The target was the stanniocalcin-like protein from Mytilus.

Target sequence: MTPLRYNMQDVRSECTDWAHNGTCDFYDCFEQRFPCGSSGYALGYGGKYCRKFQQPQFRSLFNAAGQVFLDKMSKCEMDAVLPFYEQQSITCSAEYDMVFKHQEDCYIQSGYCDVVLE

Starting antibody Fv, with heavy chain (HC) and light chain (LC) each numbered sequentially: VH: QVQLVQSGAEVKKPGSSVKVSCKASGGTDSTAYVGWVRQAPGQGLEWVGSVITILGNANYARKFQGRVTITADKSSNIAYMELTSLRFEDTAVYYCARDGVDDDEDDENASIFSFAVWGQGTTVTVSS VL: QSALTQPPSASGSPGQSVTISCTGTYNDFGKGGIMSWYQQHAGKVPKLMIFEFSKRPSGVPDRFSGSKSGNTASLTVSGLQAEDEADYYCSSFPLITMVTVFGGGTKLTVL

Predicted starting complex, target first:
Amino acid sequence: MTPLRYNMQDVRSECTDWAHNGTCDFYDCFEQRFPCGSSGYALGYGGKYCRKFQQPQFRSLFNAAGQVFLDKMSKCEMDAVLPFYEQQSITCSAEYDMVFKHQEDCYIQSGYCDVVLE
Amino acid sequence: QVQLVQSGAEVKKPGSSVKVSCKASGGTDSTAYVGWVRQAPGQGLEWVGSVITILGNANYARKFQGRVTITADKSSNIAYMELTSLRFEDTAVYYCARDGVDDDEDDENASIFSFAVWGQGTTVTVSS
Amino acid sequence: QSALTQPPSASGSPGQSVTISCTGTYNDFGKGGIMSWYQQHAGKVPKLMIFEFSKRPSGVPDRFSGSKSGNTASLTVSGLQAEDEADYYCSSFPLITMVTVFGGGTKLTVL
């Protein structure tokens, strides 16, 4: 059983705006509010991949449609995590479960079907 | 730096199961993408499946779905691959491999979803 | 599932350049696939030579280079040396499916 983490900071409107805009700094806000450490979703996974997908040299590997896919995936995953950021307490494992449950939906909403119809 | 050490060779009968372990050492965190790749004698590399250790979810090659289970125990840094209903054509060297998410001090040069580190291989022989 | 097509063999003389092709689908390369190249000497474990189409891991000589054009990725080995004789595999990871695919491999012979 994963222990509860109580918030260490209040919800900040700047951070919720970052999540809505797909800005990776949201994950730093999440970590400051709920310090789950390097093993936590925010630092250990979400933030790392979000920042990788925003790097110009990585993005240049993809055409315009692929770059839209990267952005939609990042936004979709932040939308899944944002409700946890807004809670008073979490377990660090519950964040993983939510992202896992939504991962296929994010792929579909990000344009997977536009590619796969052939 | 990071090393992957696999369990020893196995000789198995058709219809049985094998479980191969892969232990990471060398001071890395447990966020890696860990894959299992096999190579039959004289053949090429074939992906079996992978797991993102921090999430615990696994994806499998279509031909192995229903027969393979890949898991990770992030507290011990050990990943496992279990293959059931073994057939003669499952005879192969089974490699674990992981990406380079922890290889670089910044994320620019991290080799995500590419197998940067490989275990030594585990020979599984299926014979009657 | 996607397939990656490589020539079964390639050859060159010491000092020459050799290019190995790897052809996939347009969607693998343009919309969400990441390509890598692996070297495997006989009886040895594979080694990552190129990731993200063209990046070299630390310790890989700069005579190994990777590129992409359309749905074809290429590995070029310049200044060919005897120790480059090995099997070379391309691999793709389409982000959308999270499924790794390997090409059939190319045996590079140094003449």

All structures and binding outcomes described here were computed, and none was measured.

## Variant 1: HC F113N, LC I34L

Together, HC F113N and LC I34L weakened predicted binding, so the starting design remained the baseline. HC F113 had rested against target Y49, which the smaller, polar asparagine hardly reached, whereas leucine at LC 34 preserved the contact with target F58. Hydrogen bonds to target Q57 and N63 also disappeared, although LC F29 gained packing. Losing the aromatic contact was a plausible cause, but neither mutation was tested alone.

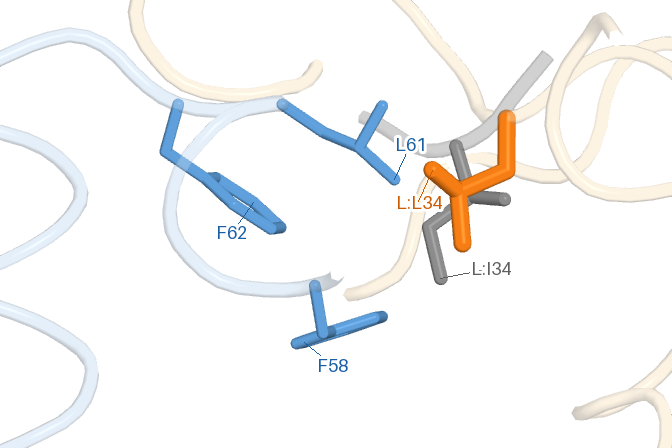
LC I34L beside target F58, L61 and F62, with the old side chain gray, the new one orange and target residues blue. Throughout, dashed lines are the polar contacts of just the one model drawn; the text goes by what most predictions agree on, which may be fewer bonds.

## Variant 2: LC G30S

LC G30S left predicted affinity about the same and was not kept. Like glycine, serine bonded to target N63 through its backbone, an interaction that needs no particular side chain.

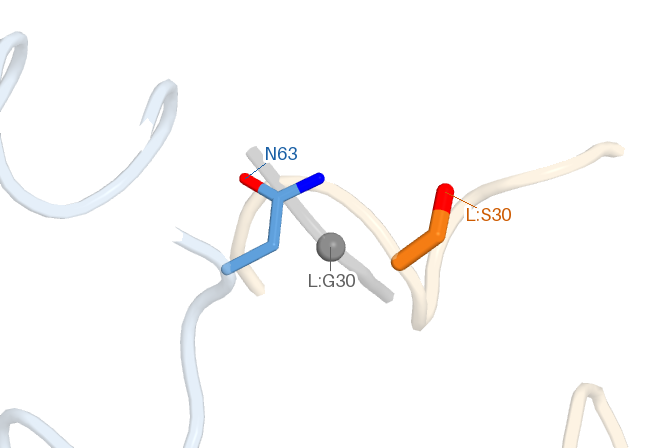
LC G30S beside target N63.

## Variant 3: HC D29E, LC G30H, LC I96L

HC D29E, LC G30H and LC I96L were jointly expected to reduce affinity and were dropped. Despite keeping the negative charge, glutamate at HC 29 lost the salt bridge to target K48. LC H30 retained the backbone bond to target N63, while LC L96 stayed on target F69 and traded Y112 for V115. Contacts elsewhere also shifted, so no single mutation could be blamed.

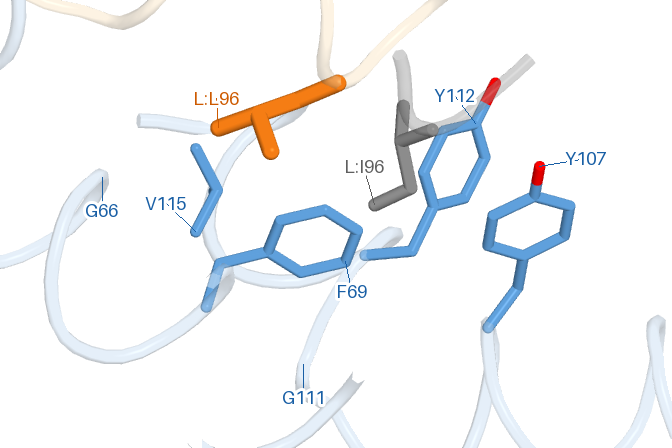
LC I96L near target F69, Y112 and V115.

## Variant 4: LC G30T

With LC G30T, predicted binding was essentially unchanged, and the baseline stood. Threonine only grazed target N63, where glycine had made a backbone hydrogen bond, suggesting that this bond contributed little.

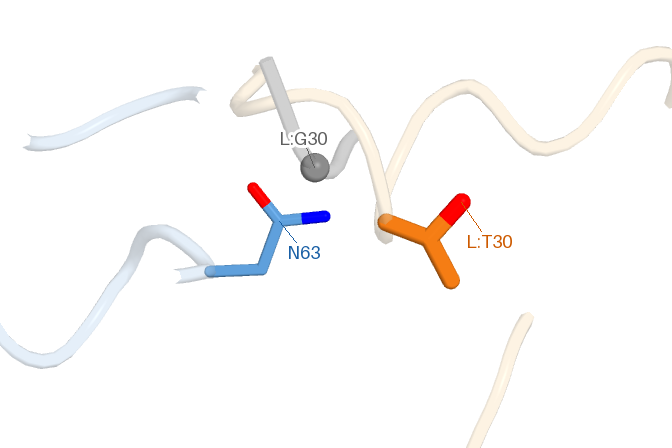
LC G30T beside target N63.

## Variant 5: HC D102E, HC A110L

HC D102E and HC A110L raised predicted affinity, giving a new baseline. HC 102 lost its salt bridge to target K48, but HC L110 now lay against that lysine while keeping alanine's backbone bond to target K52. HC T31 and HC N57 gained hydrogen bonds to target K48 and Q103, respectively. Lysine has a long hydrocarbon stem, and covering it with leucine may have helped, though the two mutations were not separated.

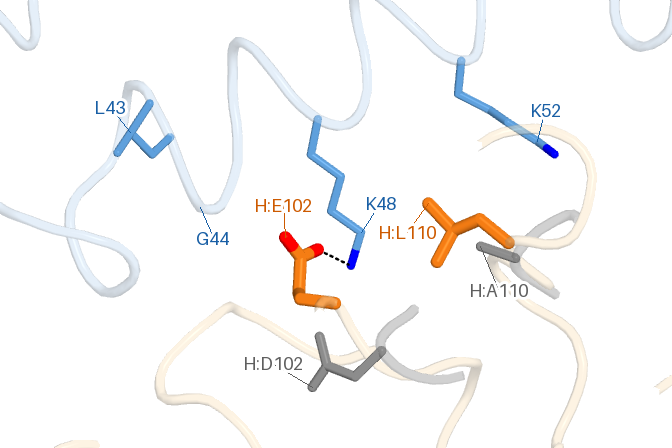
HC A110L and HC D102E near target G44, K48 and K52.

## Variant 6: HC I54K, HC D107Y, LC G30R

With HC I54K, HC D107Y and LC G30R, predicted binding was stronger, and all three were carried forward. Aspartate at HC 107 had offered only a backbone bond to target Q55. Tyrosine spread across target K48, R51 and Q55, with its backbone bonded to target K52. An aromatic ring suits the stems of such long polar side chains, making this a likely but unproven contributor.

Lysine at HC 54 kept the contact with target Y96 but lost Y45, and LC R30 still bonded through its backbone to target N63. In the framework, HC K74 gained a salt bridge to target D97.

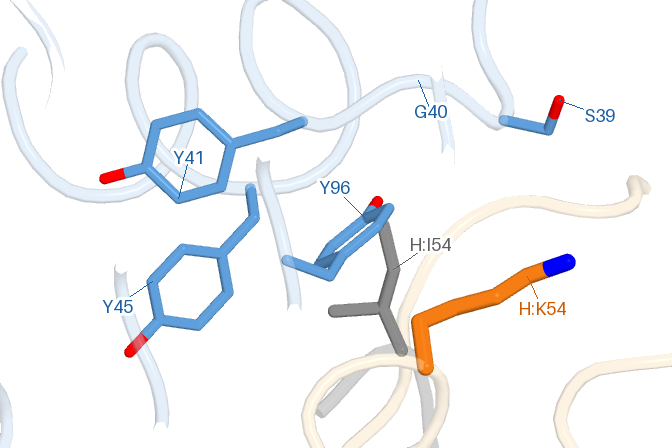
HC I54K near target S39, Y45 and Y96.

## Variant 7: HC V101E

HC V101E was expected to enhance affinity and joined the baseline. Neither valine nor glutamate at this CDR-H3 position touched the target consistently. A salt bridge appeared elsewhere, between LC R30 and target E118, but direct contacts did not explain the gain.

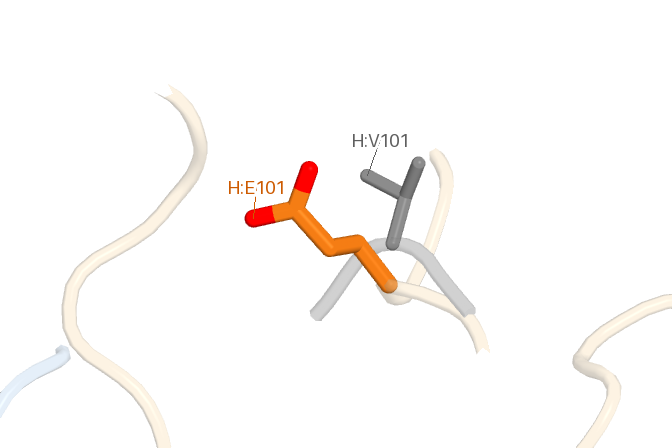
HC V101E, with no target residue close enough to be drawn.

## Variant 8: HC T31P, HC Y107D, LC T97E

Combining HC T31P, HC Y107D and LC T97E lowered predicted affinity, and none was retained. Proline, which lacks both a hydroxyl and a backbone NH, preserved packing at HC 31 but lost the hydrogen bonds to target G44 and the side-chain bond to target K48. Aspartate at HC 107 gave up tyrosine's broad contact. LC 97 only brushed target Y112 before and after, so the HC mutations seemed the likelier causes.

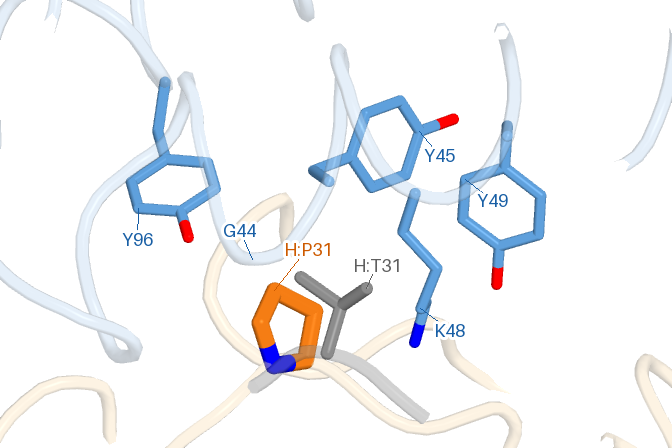
HC T31P among target G44, Y45, K48 and Y96.

## Variant 9: HC D29S, HC L55E, HC Y107D

HC D29S, HC L55E and HC Y107D made predicted binding much weaker and were discarded. HC L55 had nestled among target Y45, Y96, V99 and F100, whereas glutamate held only F100. The tyrosine packing at HC 107 vanished again, and serine at HC 29 loosened the contact with target S39. Placing a charge against a hydrophobic patch may have compounded the loss of the ring.

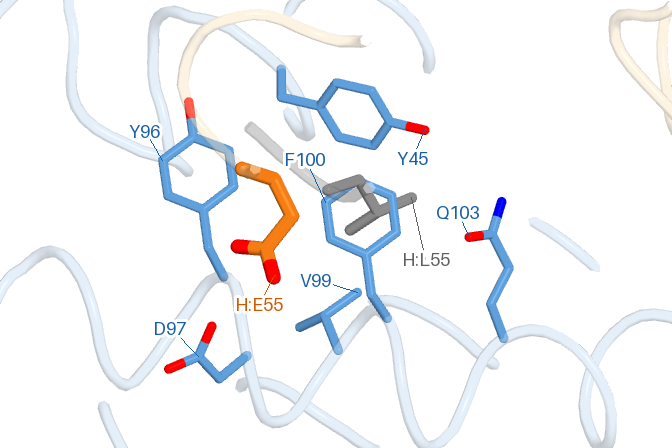
HC L55E near target Y45, Y96, V99 and F100.

## Variant 10: HC L55V, HC E108D, LC I96E

HC L55V, HC E108D and LC I96E gave similar predicted affinity, leaving the baseline in place. Valine reached the same target residues as leucine, consistent with a preference for nonpolar side chains at HC 55. The shorter HC D108 kept its backbone bond to target K52 and packing against Q57, but lost its other contacts. Glutamate at LC 96 largely abandoned target F69, Y112 and V115, with no evident net cost.

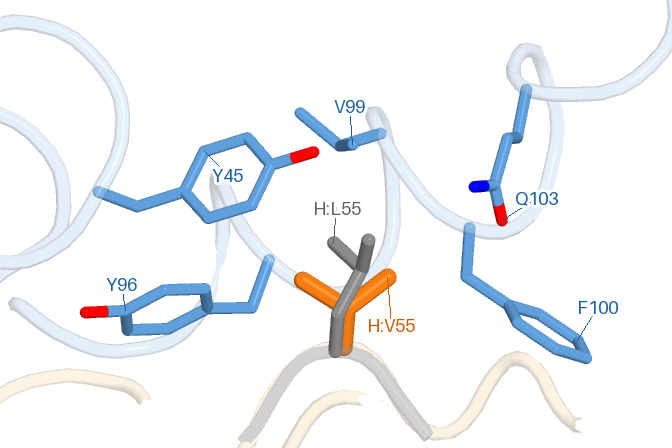
HC L55V near target Y45, Y96, V99 and F100.

## Variant 11: LC N27H

LC N27H made no appreciable difference to predicted binding and was not adopted. Neither residue at this CDR-L1 position had a lasting target contact, which probably explained the indifference.

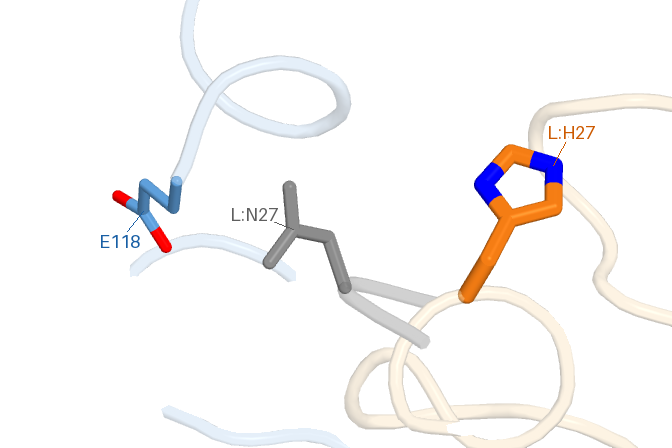
LC N27H with target E118.

## Variant 12: LC I96W

After LC I96W, predicted affinity stayed level, so isoleucine remained. Tryptophan touched target Y112 but lost F69 and V115, showing that a larger side chain need not pack more widely. The salt bridge from LC R30 to target E118 also disappeared, suggesting it was dispensable.

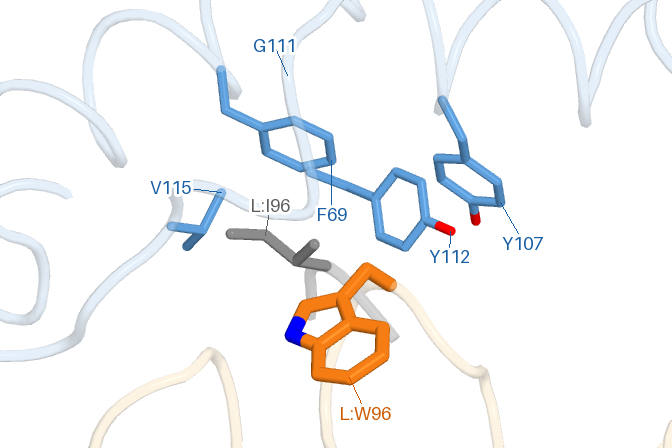
LC I96W near target F69, Y112 and V115.

## Variant 13: LC L95I

LC L95I was expected to leave affinity much the same and was not carried forward. Both isomers sat against target F53 and F62, so this aromatic patch apparently accepted either branching pattern.

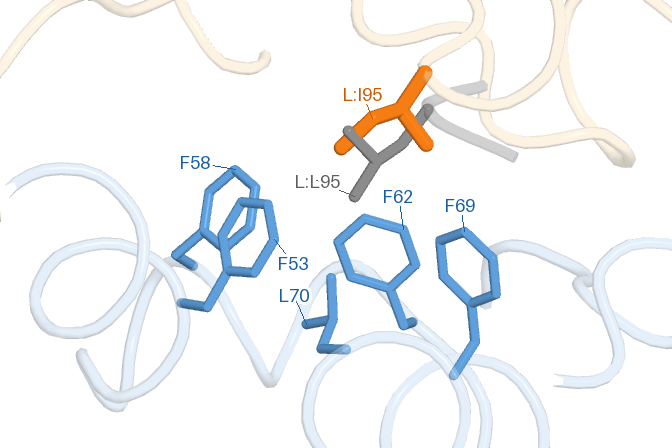
LC L95I near target F53, F58 and F62.

## Variant 14: HC D29Y, LC N27T, LC I96L

With HC D29Y, LC N27T and LC I96L, predicted binding roughly matched the baseline, which was retained. HC 29 still met target S39, LC 27 still had no stable contact, and LC L96 held target F69 and Y112 while releasing V115. This hinted that LC I96L alone had not caused the decline in variant 3, although the baselines differed.

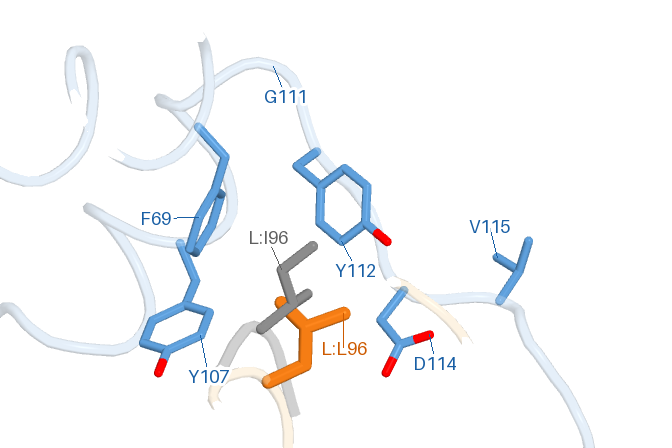
LC I96L near target F69, Y112 and V115.

## The resulting design

Variant 7 was the best overall, with far higher predicted affinity than the start. It carried HC I54K, V101E, D102E, D107Y and A110L, plus LC G30R.

Final sequence: VH: QVQLVQSGAEVKKPGSSVKVSCKASGGTDSTAYVGWVRQAPGQGLEWVGSVITKLGNANYARKFQGRVTITADKSSNIAYMELTSLRFEDTAVYYCARDGEEDDEDYENLSIFSFAVWGQGTTVTVSS VL: QSALTQPPSASGSPGQSVTISCTGTYNDFRKGGIMSWYQQHAGKVPKLMIFEFSKRPSGVPDRFSGSKSGNTASLTVSGLQAEDEADYYCSSFPLITMVTVFGGGTKLTVL

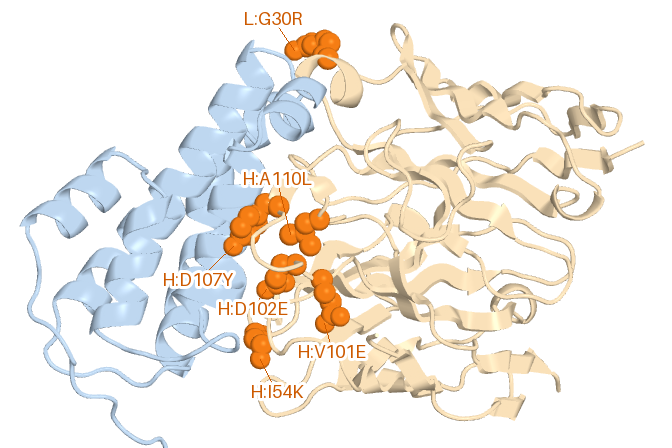
The whole final complex, with the target pale blue, the binder pale orange and side chains that differ from the start as orange spheres.

## What the predictions favored

Around target K48, R51 and Q55, the predictions favored packing, with tyrosine at HC 107 and leucine at HC 110, both also bonded through their backbones to target K52. They also favored an aliphatic residue at HC 55 against target Y45, Y96, V99 and F100, a hydrogen-bonding threonine at HC 31, and an aromatic ring at HC 113 against target Y49. These preferences were inferred from combined mutations. Only glutamate at HC 101 improved predicted binding in isolation, for unclear reasons.

Leucine and isoleucine served equally at LC 95, while LC 27, 30 and 96 tolerated varied side chains. The changes to avoid, each seen within a combination with weaker predicted binding, were an acidic residue at HC 55 or 107, proline at HC 31 and a small polar residue at HC 113.